The starting design was a 71-residue helical minibinder set against a pyridoxamine 5'-phosphate oxidase N-terminal domain-containing protein from Actinomycetota.

Target sequence: MTTLDALGRSRYVSLTTYRKDGTAVATPVWHAVADGELVVWTRSDAWKVKRIRNNGKVVVTACDVRGRIAQGAPSAEGTARLVEEATALDRIRKLLSRKYTWQFWLVSWPARVVRRGKQPHTGIVVTF

Starting binder: SEYRRELSELLEFFEKGDIDAFVAVDVVLEQMDPNSDRAVVLLRVLFDREGVSERDQDAMIAEIRRRKAAQ

A model of the two together, with the target as the first chain:
């Protein structure tokens, strides 16, 4: 089993991003692994989105819901890019809906309102 | 009160951690009683931050409770 496969089997990963001064900041995220890539769906105004816009270097490490990392947890360095295009976001939402089932449907409820003109969420695609 | 202090600590963890609401909901689902006043207050603050209407918040909290009870 590859490291990426092991990361995909974990319910959460800690996504490490970097401030301009190089300081590492790690947060637990929902994620899915598909086609050799790891995808994340997050608020567009999130600090991690701002950090990735400046520096795409990331580290992904399996964790629990609080971001706590067990000894020997799978971890990989990667490069993150931001995606905001509707088709790419739809793909990410489909992948997450398969993994997180009713919880994803529940929290995506506001996005079903037809009158929203802007995407409140941004996709993060990590390549290794 | 101790109740308010505990809630403030959880909210600070979510704010400081740059944690999306859906991960925060999972903290409630995995580590709290969804029927507790503390869990409900936390969920409403999170959903309000996400722009969820009061009516939709009621529906979402009811669904969370139903799903947790079925576990």
């Amino acid at each position: 089993m590859t490291t990426l496969d092991a990361l995909g089997r974990s319910r959460y990963v800690s996504l490490t991003t970097y401030r301009k001064d190089g300081t590492a900041v790690a947060t637990p995220v929902w994620h899915a692994v598909a086609d050799g890539e790891l995808v994340v769906w997050t608020r567009s105004d999130a600090w991690k989105v701002k950090r990735i816009r400046n520096n795409g270097k990331v580290v992904v490490t399996a964790c629990d819901v609080r971001g706590r990392i067990a000894q020997g947890a799978p971890s990989a360095e990667g490069t993150a890019r931001l995606v905001e295009e509707a088709t790419a976001l739809d793909r990410i939402r489909k992948l997450l809906s398969r993994k997180y089932t009713w919880q994803f449907w529940l929290v995506s409820w506001p996005a079903r309102v037809v009158r929203r003109g802007k995407q409140p969420h941004t996709g993060i695609v990590v390549t290794f | 009160s101790e109740y308010r202090r505990e809630l403030s600590e959880l909210l600070e963890f979510f704010e400081k951690g740059d944690i999306d609401a859906f991960v925060a909901v999972d903290v409630v689902l995995e580590q709290m009683d969804p029927n507790s006043d503390r869990a409900v207050v936390l969920l409403r603050v999170l959903f309000d931050r996400e722009g969820v209407s009061e009516r939709d918040q009621d529906a979402m909290i009811a669904e969370i409770r139903r799903r947790k009870a079925a576990q």

The binder's second helix lay across target residues Y12, W30, V65 and R66. The loop before it pointed two aspartates, D18 and D20, toward target K48, while the fourth helix rested against target W102 and L106.

All structures and binding outcomes here are computational predictions, and none has been measured. Each round edited the template, meaning the best binder so far, and was judged against it.

## Round 1: Position 22

Changing F to G at position 22 raised predicted affinity. The phenylalanine, on the second helix, had leaned against target W30, W41 and V107. Glycine only grazed W30 and V107, but neighbouring binder A21 now reached V107. Removing the ring may have let the helix settle more comfortably. G22 entered the template.

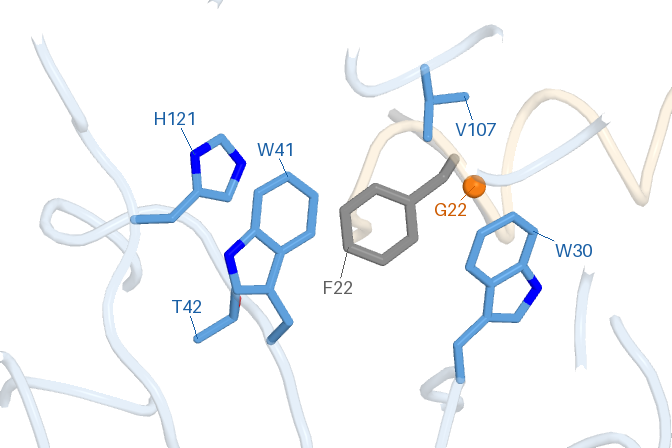
F to G at position 22, with the old side chain in gray, the new residue in orange and target residues, including W30, W41 and V107, in blue. In every panel, a dashed line is a polar contact in that particular model; the text goes by what most predictions agree on, which may be fewer bonds.

## Round 2: Position 55

R to E at position 55 left predicted affinity about the same, and the template stood. Neither residue made lasting contact with the target from this spot on the fourth helix, so the charge reversal probably had little to act on.

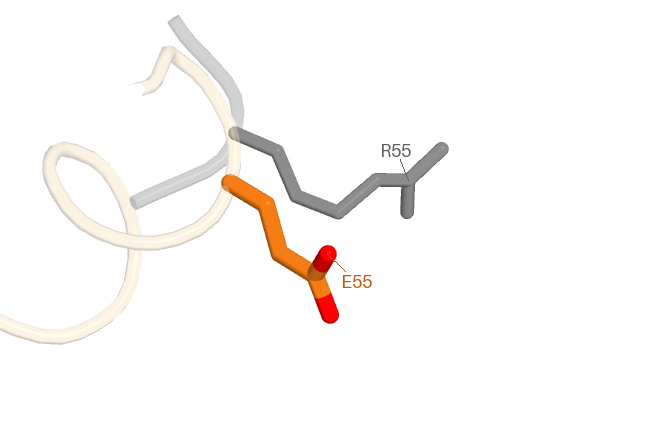
R to E at position 55, with no target residue near enough to show.

## Round 3: Position 20

Predicted affinity fell sharply with D to S at position 20, and the edit was dropped. The loop aspartate had formed a salt bridge with target K48 and hydrogen bonds to T42 and the R43 backbone. Serine, shorter and uncharged, kept none of these, which likely explains the fall.

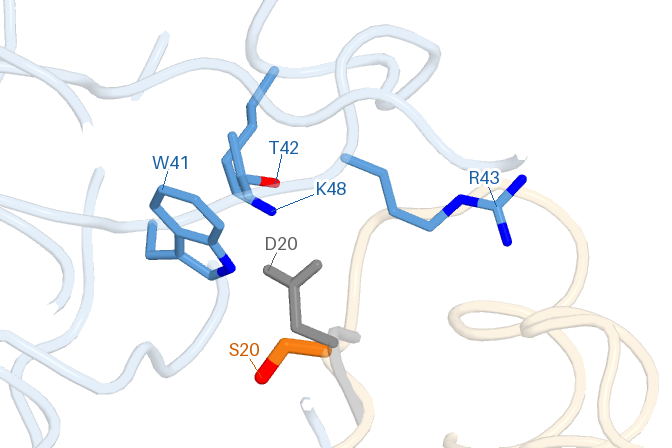
D to S at position 20, beside target T42, R43 and K48.

## Round 4: Positions 13 and 17

Together, F to W at position 13 and G to K at position 17 raised predicted affinity. Both sit on the first helix. The larger tryptophan kept the old contact with target R66 and added P28. Where glycine had made no stable contact, K17 hydrogen-bonded to the backbone of target A26 and, through its own backbone, to T27. Either edit could have driven the gain, and both joined the template.

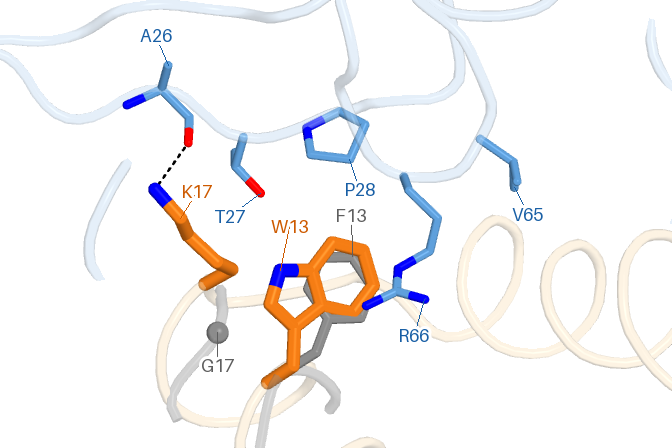
F to W at position 13 and G to K at position 17, near target A26, T27, P28 and R66.

## Round 5: Position 31

With Q to E at position 31, predicted affinity rose. The glutamine, at the end of the second helix, had touched target V65 and hydrogen-bonded to R66. Glutamate gave up V65 but formed a salt bridge with R66, suggesting that a full negative charge suited the arginine better. E31 was carried forward.

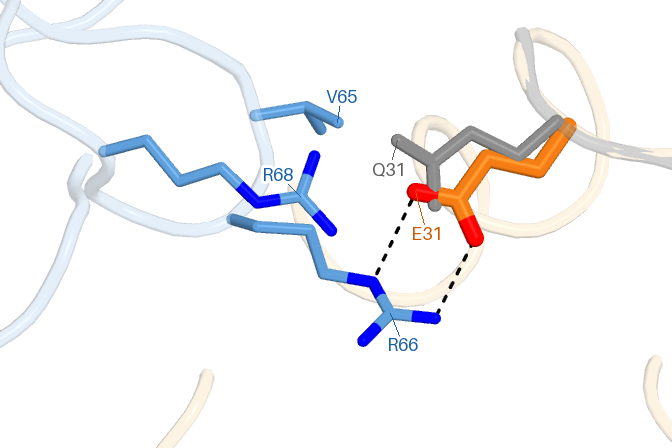
Q to E at position 31, with target V65, R66 and R68.

## Round 6: Position 13

W to K at position 13 brought a steep fall in predicted affinity. Tryptophan had rested against target R66, whereas lysine found no steady partner. Binder K17 also lost its hydrogen bonds to target A26 and T27, and new contacts elsewhere did not compensate. An aromatic face is plausibly a better neighbour for arginine than another positive charge. W13 stayed.

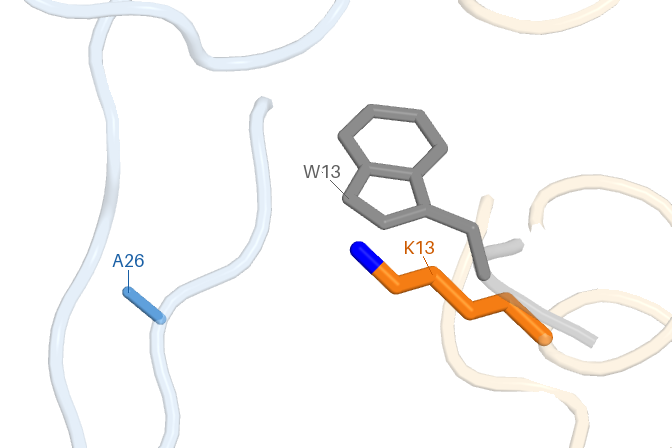
W to K at position 13, near target A26, with the old binder overlaid on the new pose.

## Round 7: Position 30

Predicted affinity fell after E to Y at position 30, so the template kept its glutamate. That second-helix residue had hydrogen-bonded to target Y12 and touched V65, while tyrosine bonded to target Q103 instead. The bulky ring may have been an awkward fit here.

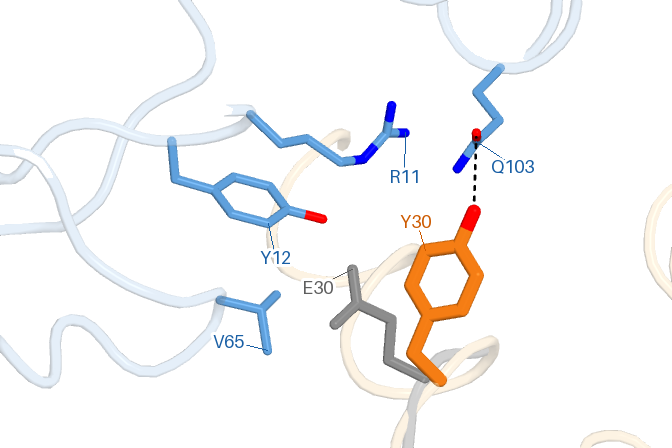
E to Y at position 30, among target R11, Y12, V65 and Q103.

## Round 8: Position 22

G to Y at position 22 lowered predicted affinity and was discarded. Tyrosine pressed against target W30, W41 and V107 and hydrogen-bonded to the W41 backbone, far more contact than glycine made. However, binder K17, A21 and V23 each lost a contact. As with the original phenylalanine, a large ring seemed to come at its neighbours' expense.

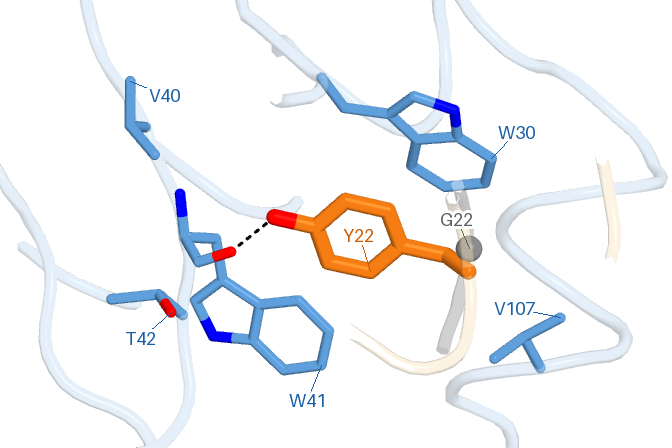
G to Y at position 22, beside target W30, W41 and V107.

## Round 9: Positions 17 and 23

Pairing K to Y at position 17 with V to D at position 23 sent predicted affinity far down, and neither was kept. Y17 lay against target V25 and T27 without the lysine's hydrogen bonds. D23 hydrogen-bonded to target W30 but lost the valine's contacts with Y12 and P28. Binder D18 and D20 also lost their salt bridges to target K48. Putting a charge into a largely nonpolar patch is a likely cost, though the two edits cannot be separated.

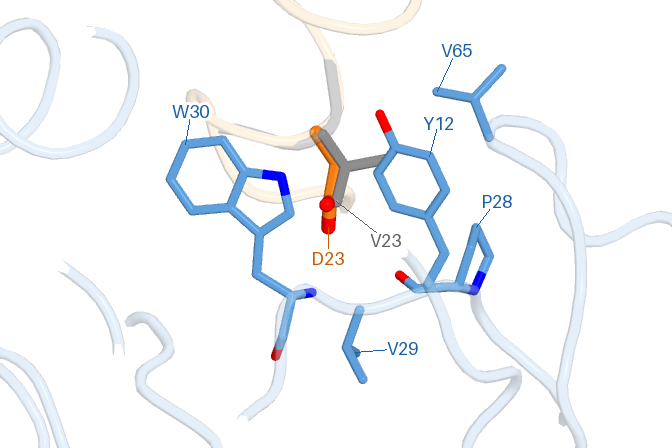
V to D at position 23, with target Y12, P28, V29 and W30.

## Round 10: Position 23

V to I at position 23 made predicted affinity fall, so valine remained. Both side chains met target Y12, P28, V29 and W30. Binder D18 lost a hydrogen bond to the target K48 backbone, but other contacts appeared, leaving no clear explanation.

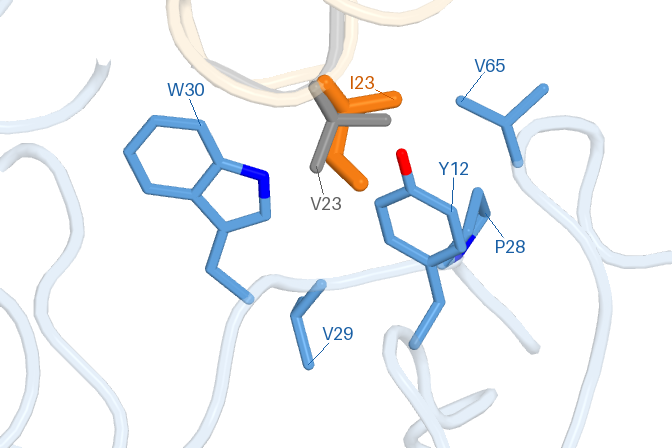
V to I at position 23, near target Y12, P28, V29 and W30.

## Round 11: Position 22

Predicted affinity held about steady with G to P at position 22. Proline sat more firmly against target W30 and V107 than glycine had. It is compact and often fits near the start of a helix, which may be why it was tolerated better than the aromatic rings. The template retained G22.

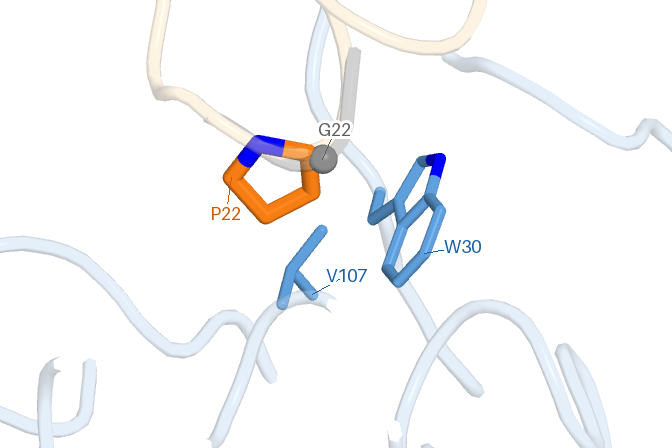
G to P at position 22, beside target W30 and V107.

## Round 12: Position 30

E to A at position 30 made little difference to predicted affinity and was not adopted. Alanine lost both the hydrogen bond to target Y12 and the contact with V65. These were apparently dispensable, so the fall in round 7 more likely came from adding tyrosine than from removing glutamate.

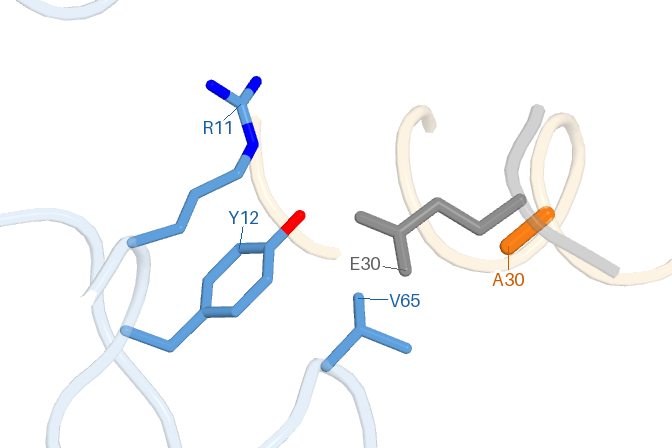
E to A at position 30, with target R11, Y12 and V65.

## Round 13: Position 26

After D to E at position 26, predicted affinity was essentially unchanged, and D26 stayed. Despite its extra length, glutamate preserved this second-helix site's salt bridge with target R11 and its hydrogen bonds to Y12 and W30.

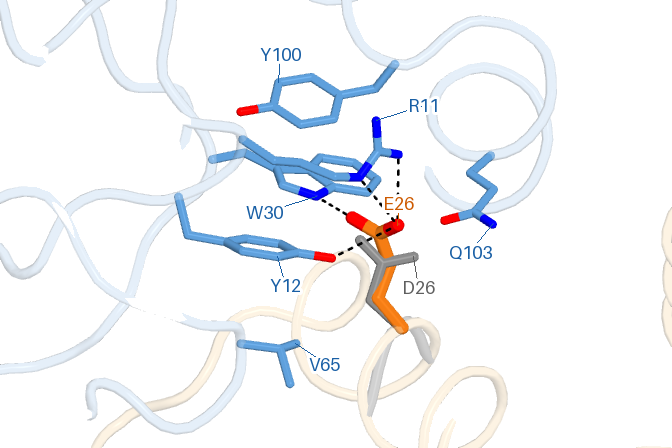
D to E at position 26, among target R11, Y12, W30 and Q103.

## Round 14: Position 67

R to Q at position 67 scarcely moved predicted affinity, leaving the template as it was. Both residues leaned from the fourth helix onto target W102, so that contact did not appear to need a positive charge.

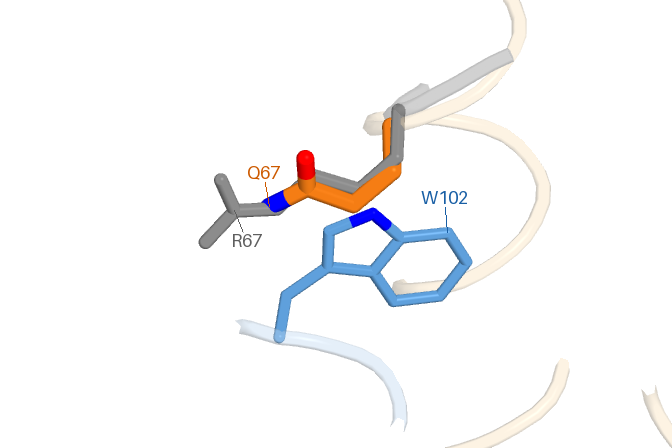
R to Q at position 67, next to target W102.

## Round 15: Position 26

A large fall in predicted affinity followed D to I at position 26, and the edit was set aside. Isoleucine still touched target W30 and Q103, but a hydrocarbon cannot replace the salt bridge to R11 or the hydrogen bonds to Y12, W30 and Q103. Alongside round 13, this points to the carboxylate as the important feature.

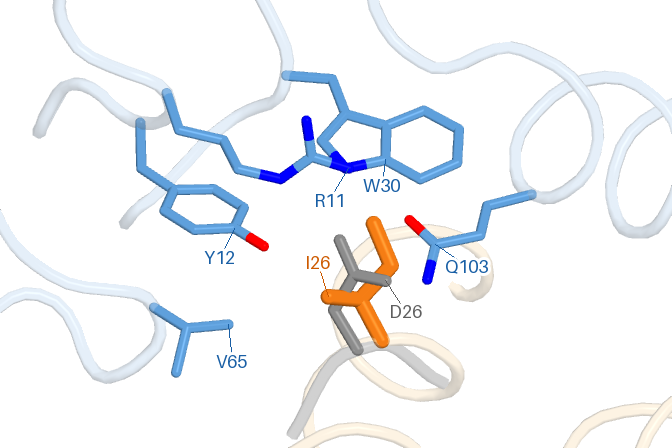
D to I at position 26, with target R11, Y12, W30 and Q103.

## Round 16: Position 19

I to V at position 19 kept predicted affinity roughly level. The loop isoleucine had rested on target P28, while the shorter valine merely brushed T27, suggesting that the original contact contributed little. The template kept I19.

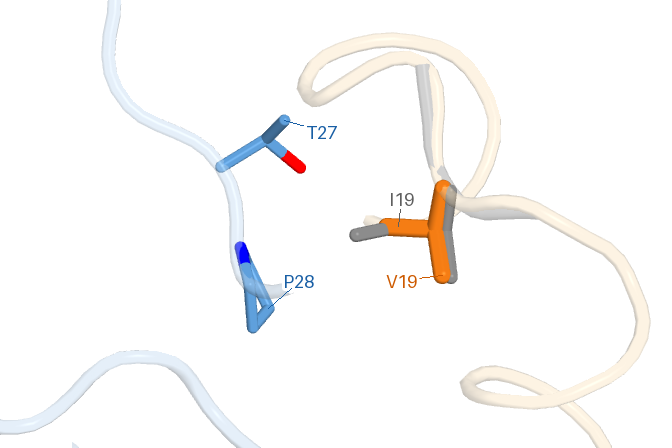
I to V at position 19, near target T27 and P28.

## Round 17: Positions 23 and 50

V to L at position 23, combined with E to M at position 50, produced no clear change in predicted affinity. Leucine kept the valine's partners and added target V65. On the third helix, methionine traded glancing contacts with target R43, V113 and Q119 for a nonpolar one with V107. The edits may have been neutral or may have cancelled, and neither was carried forward.

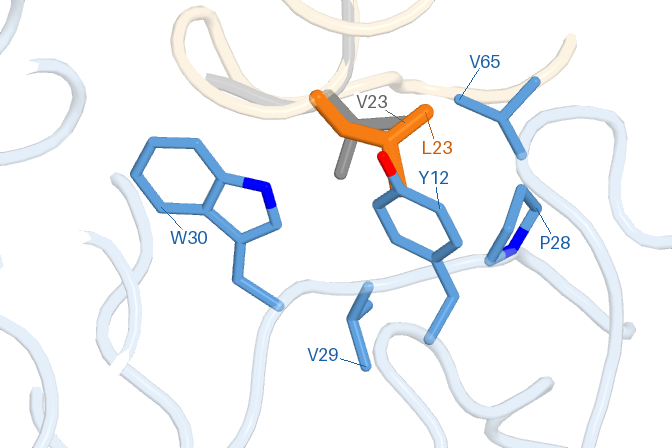
V to L at position 23, among target Y12, P28, V29, W30 and V65.

## Round 18: Position 64

Predicted affinity fell with I to M at position 64, so I64 was retained. Both residues met target W102 and L106 from the fourth helix. The contacts offer no clear reason, although flexible methionine may cost more to hold in place than branched isoleucine.

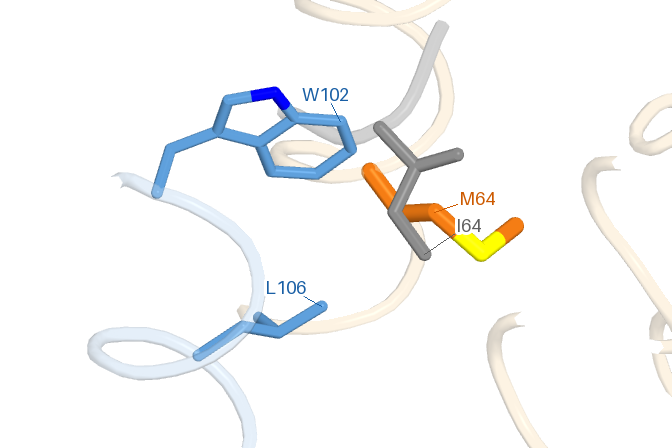
I to M at position 64, beside target W102 and L106.

## Round 19: Position 32

M to Y at position 32 raised predicted affinity and became part of the template. Neither residue, in the loop after the second helix, made sustained contact with the target. The contacts do not explain the gain, which may have been indirect.

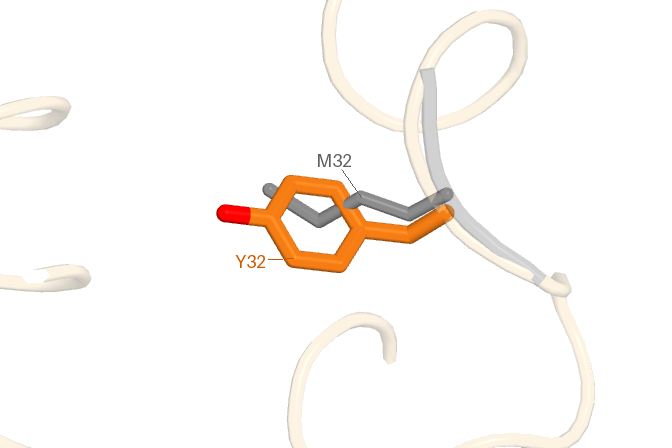
M to Y at position 32, with no target residue close enough to draw.

## The final design

The best design came from round 19, with predicted affinity far above the start and a confidently modelled interface. It carried five new residues: W13, K17, G22, E31 and Y32.

Final binder: SEYRRELSELLEWFEKKDIDAGVAVDVVLEEYDPNSDRAVVLLRVLFDREGVSERDQDAMIAEIRRRKAAQ

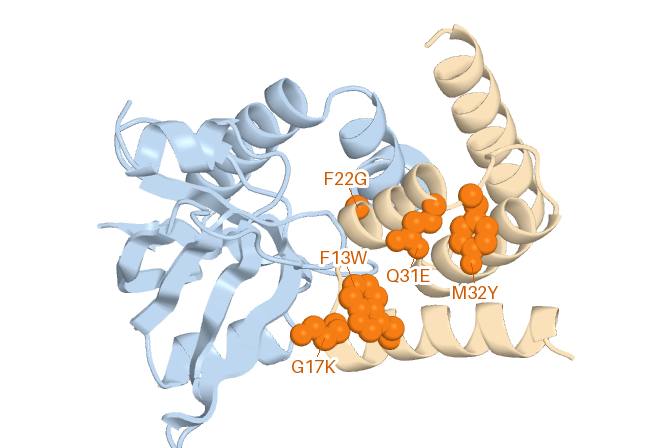
The final complex, with the target in pale blue, the binder in pale orange and side chains that differ from the start as orange spheres.

## What this target wants

The predictions favor acidic binder residues facing the target's positive charges: D18 and D20 at K48, aspartate or glutamate at position 26 by R11, and E31 at R66. Around these, they favor an aromatic ring at position 13 against target R66, valine at 23 on the patch around target P28 and W30, and isoleucine at 64 against target W102 and L106. Binder position 22 did best with a compact residue, glycine or proline. K17 added hydrogen bonds to the target backbone but was never tested alone, and Y32 helped without a steady contact.

The modelled results argue against removing the carboxylate at binder position 20 or 26, placing lysine at 13, or putting a large aromatic ring at 22 or 30. Even conservative edits, isoleucine at 23 and methionine at 64, lowered predicted affinity, and a charge at 23 is suspect.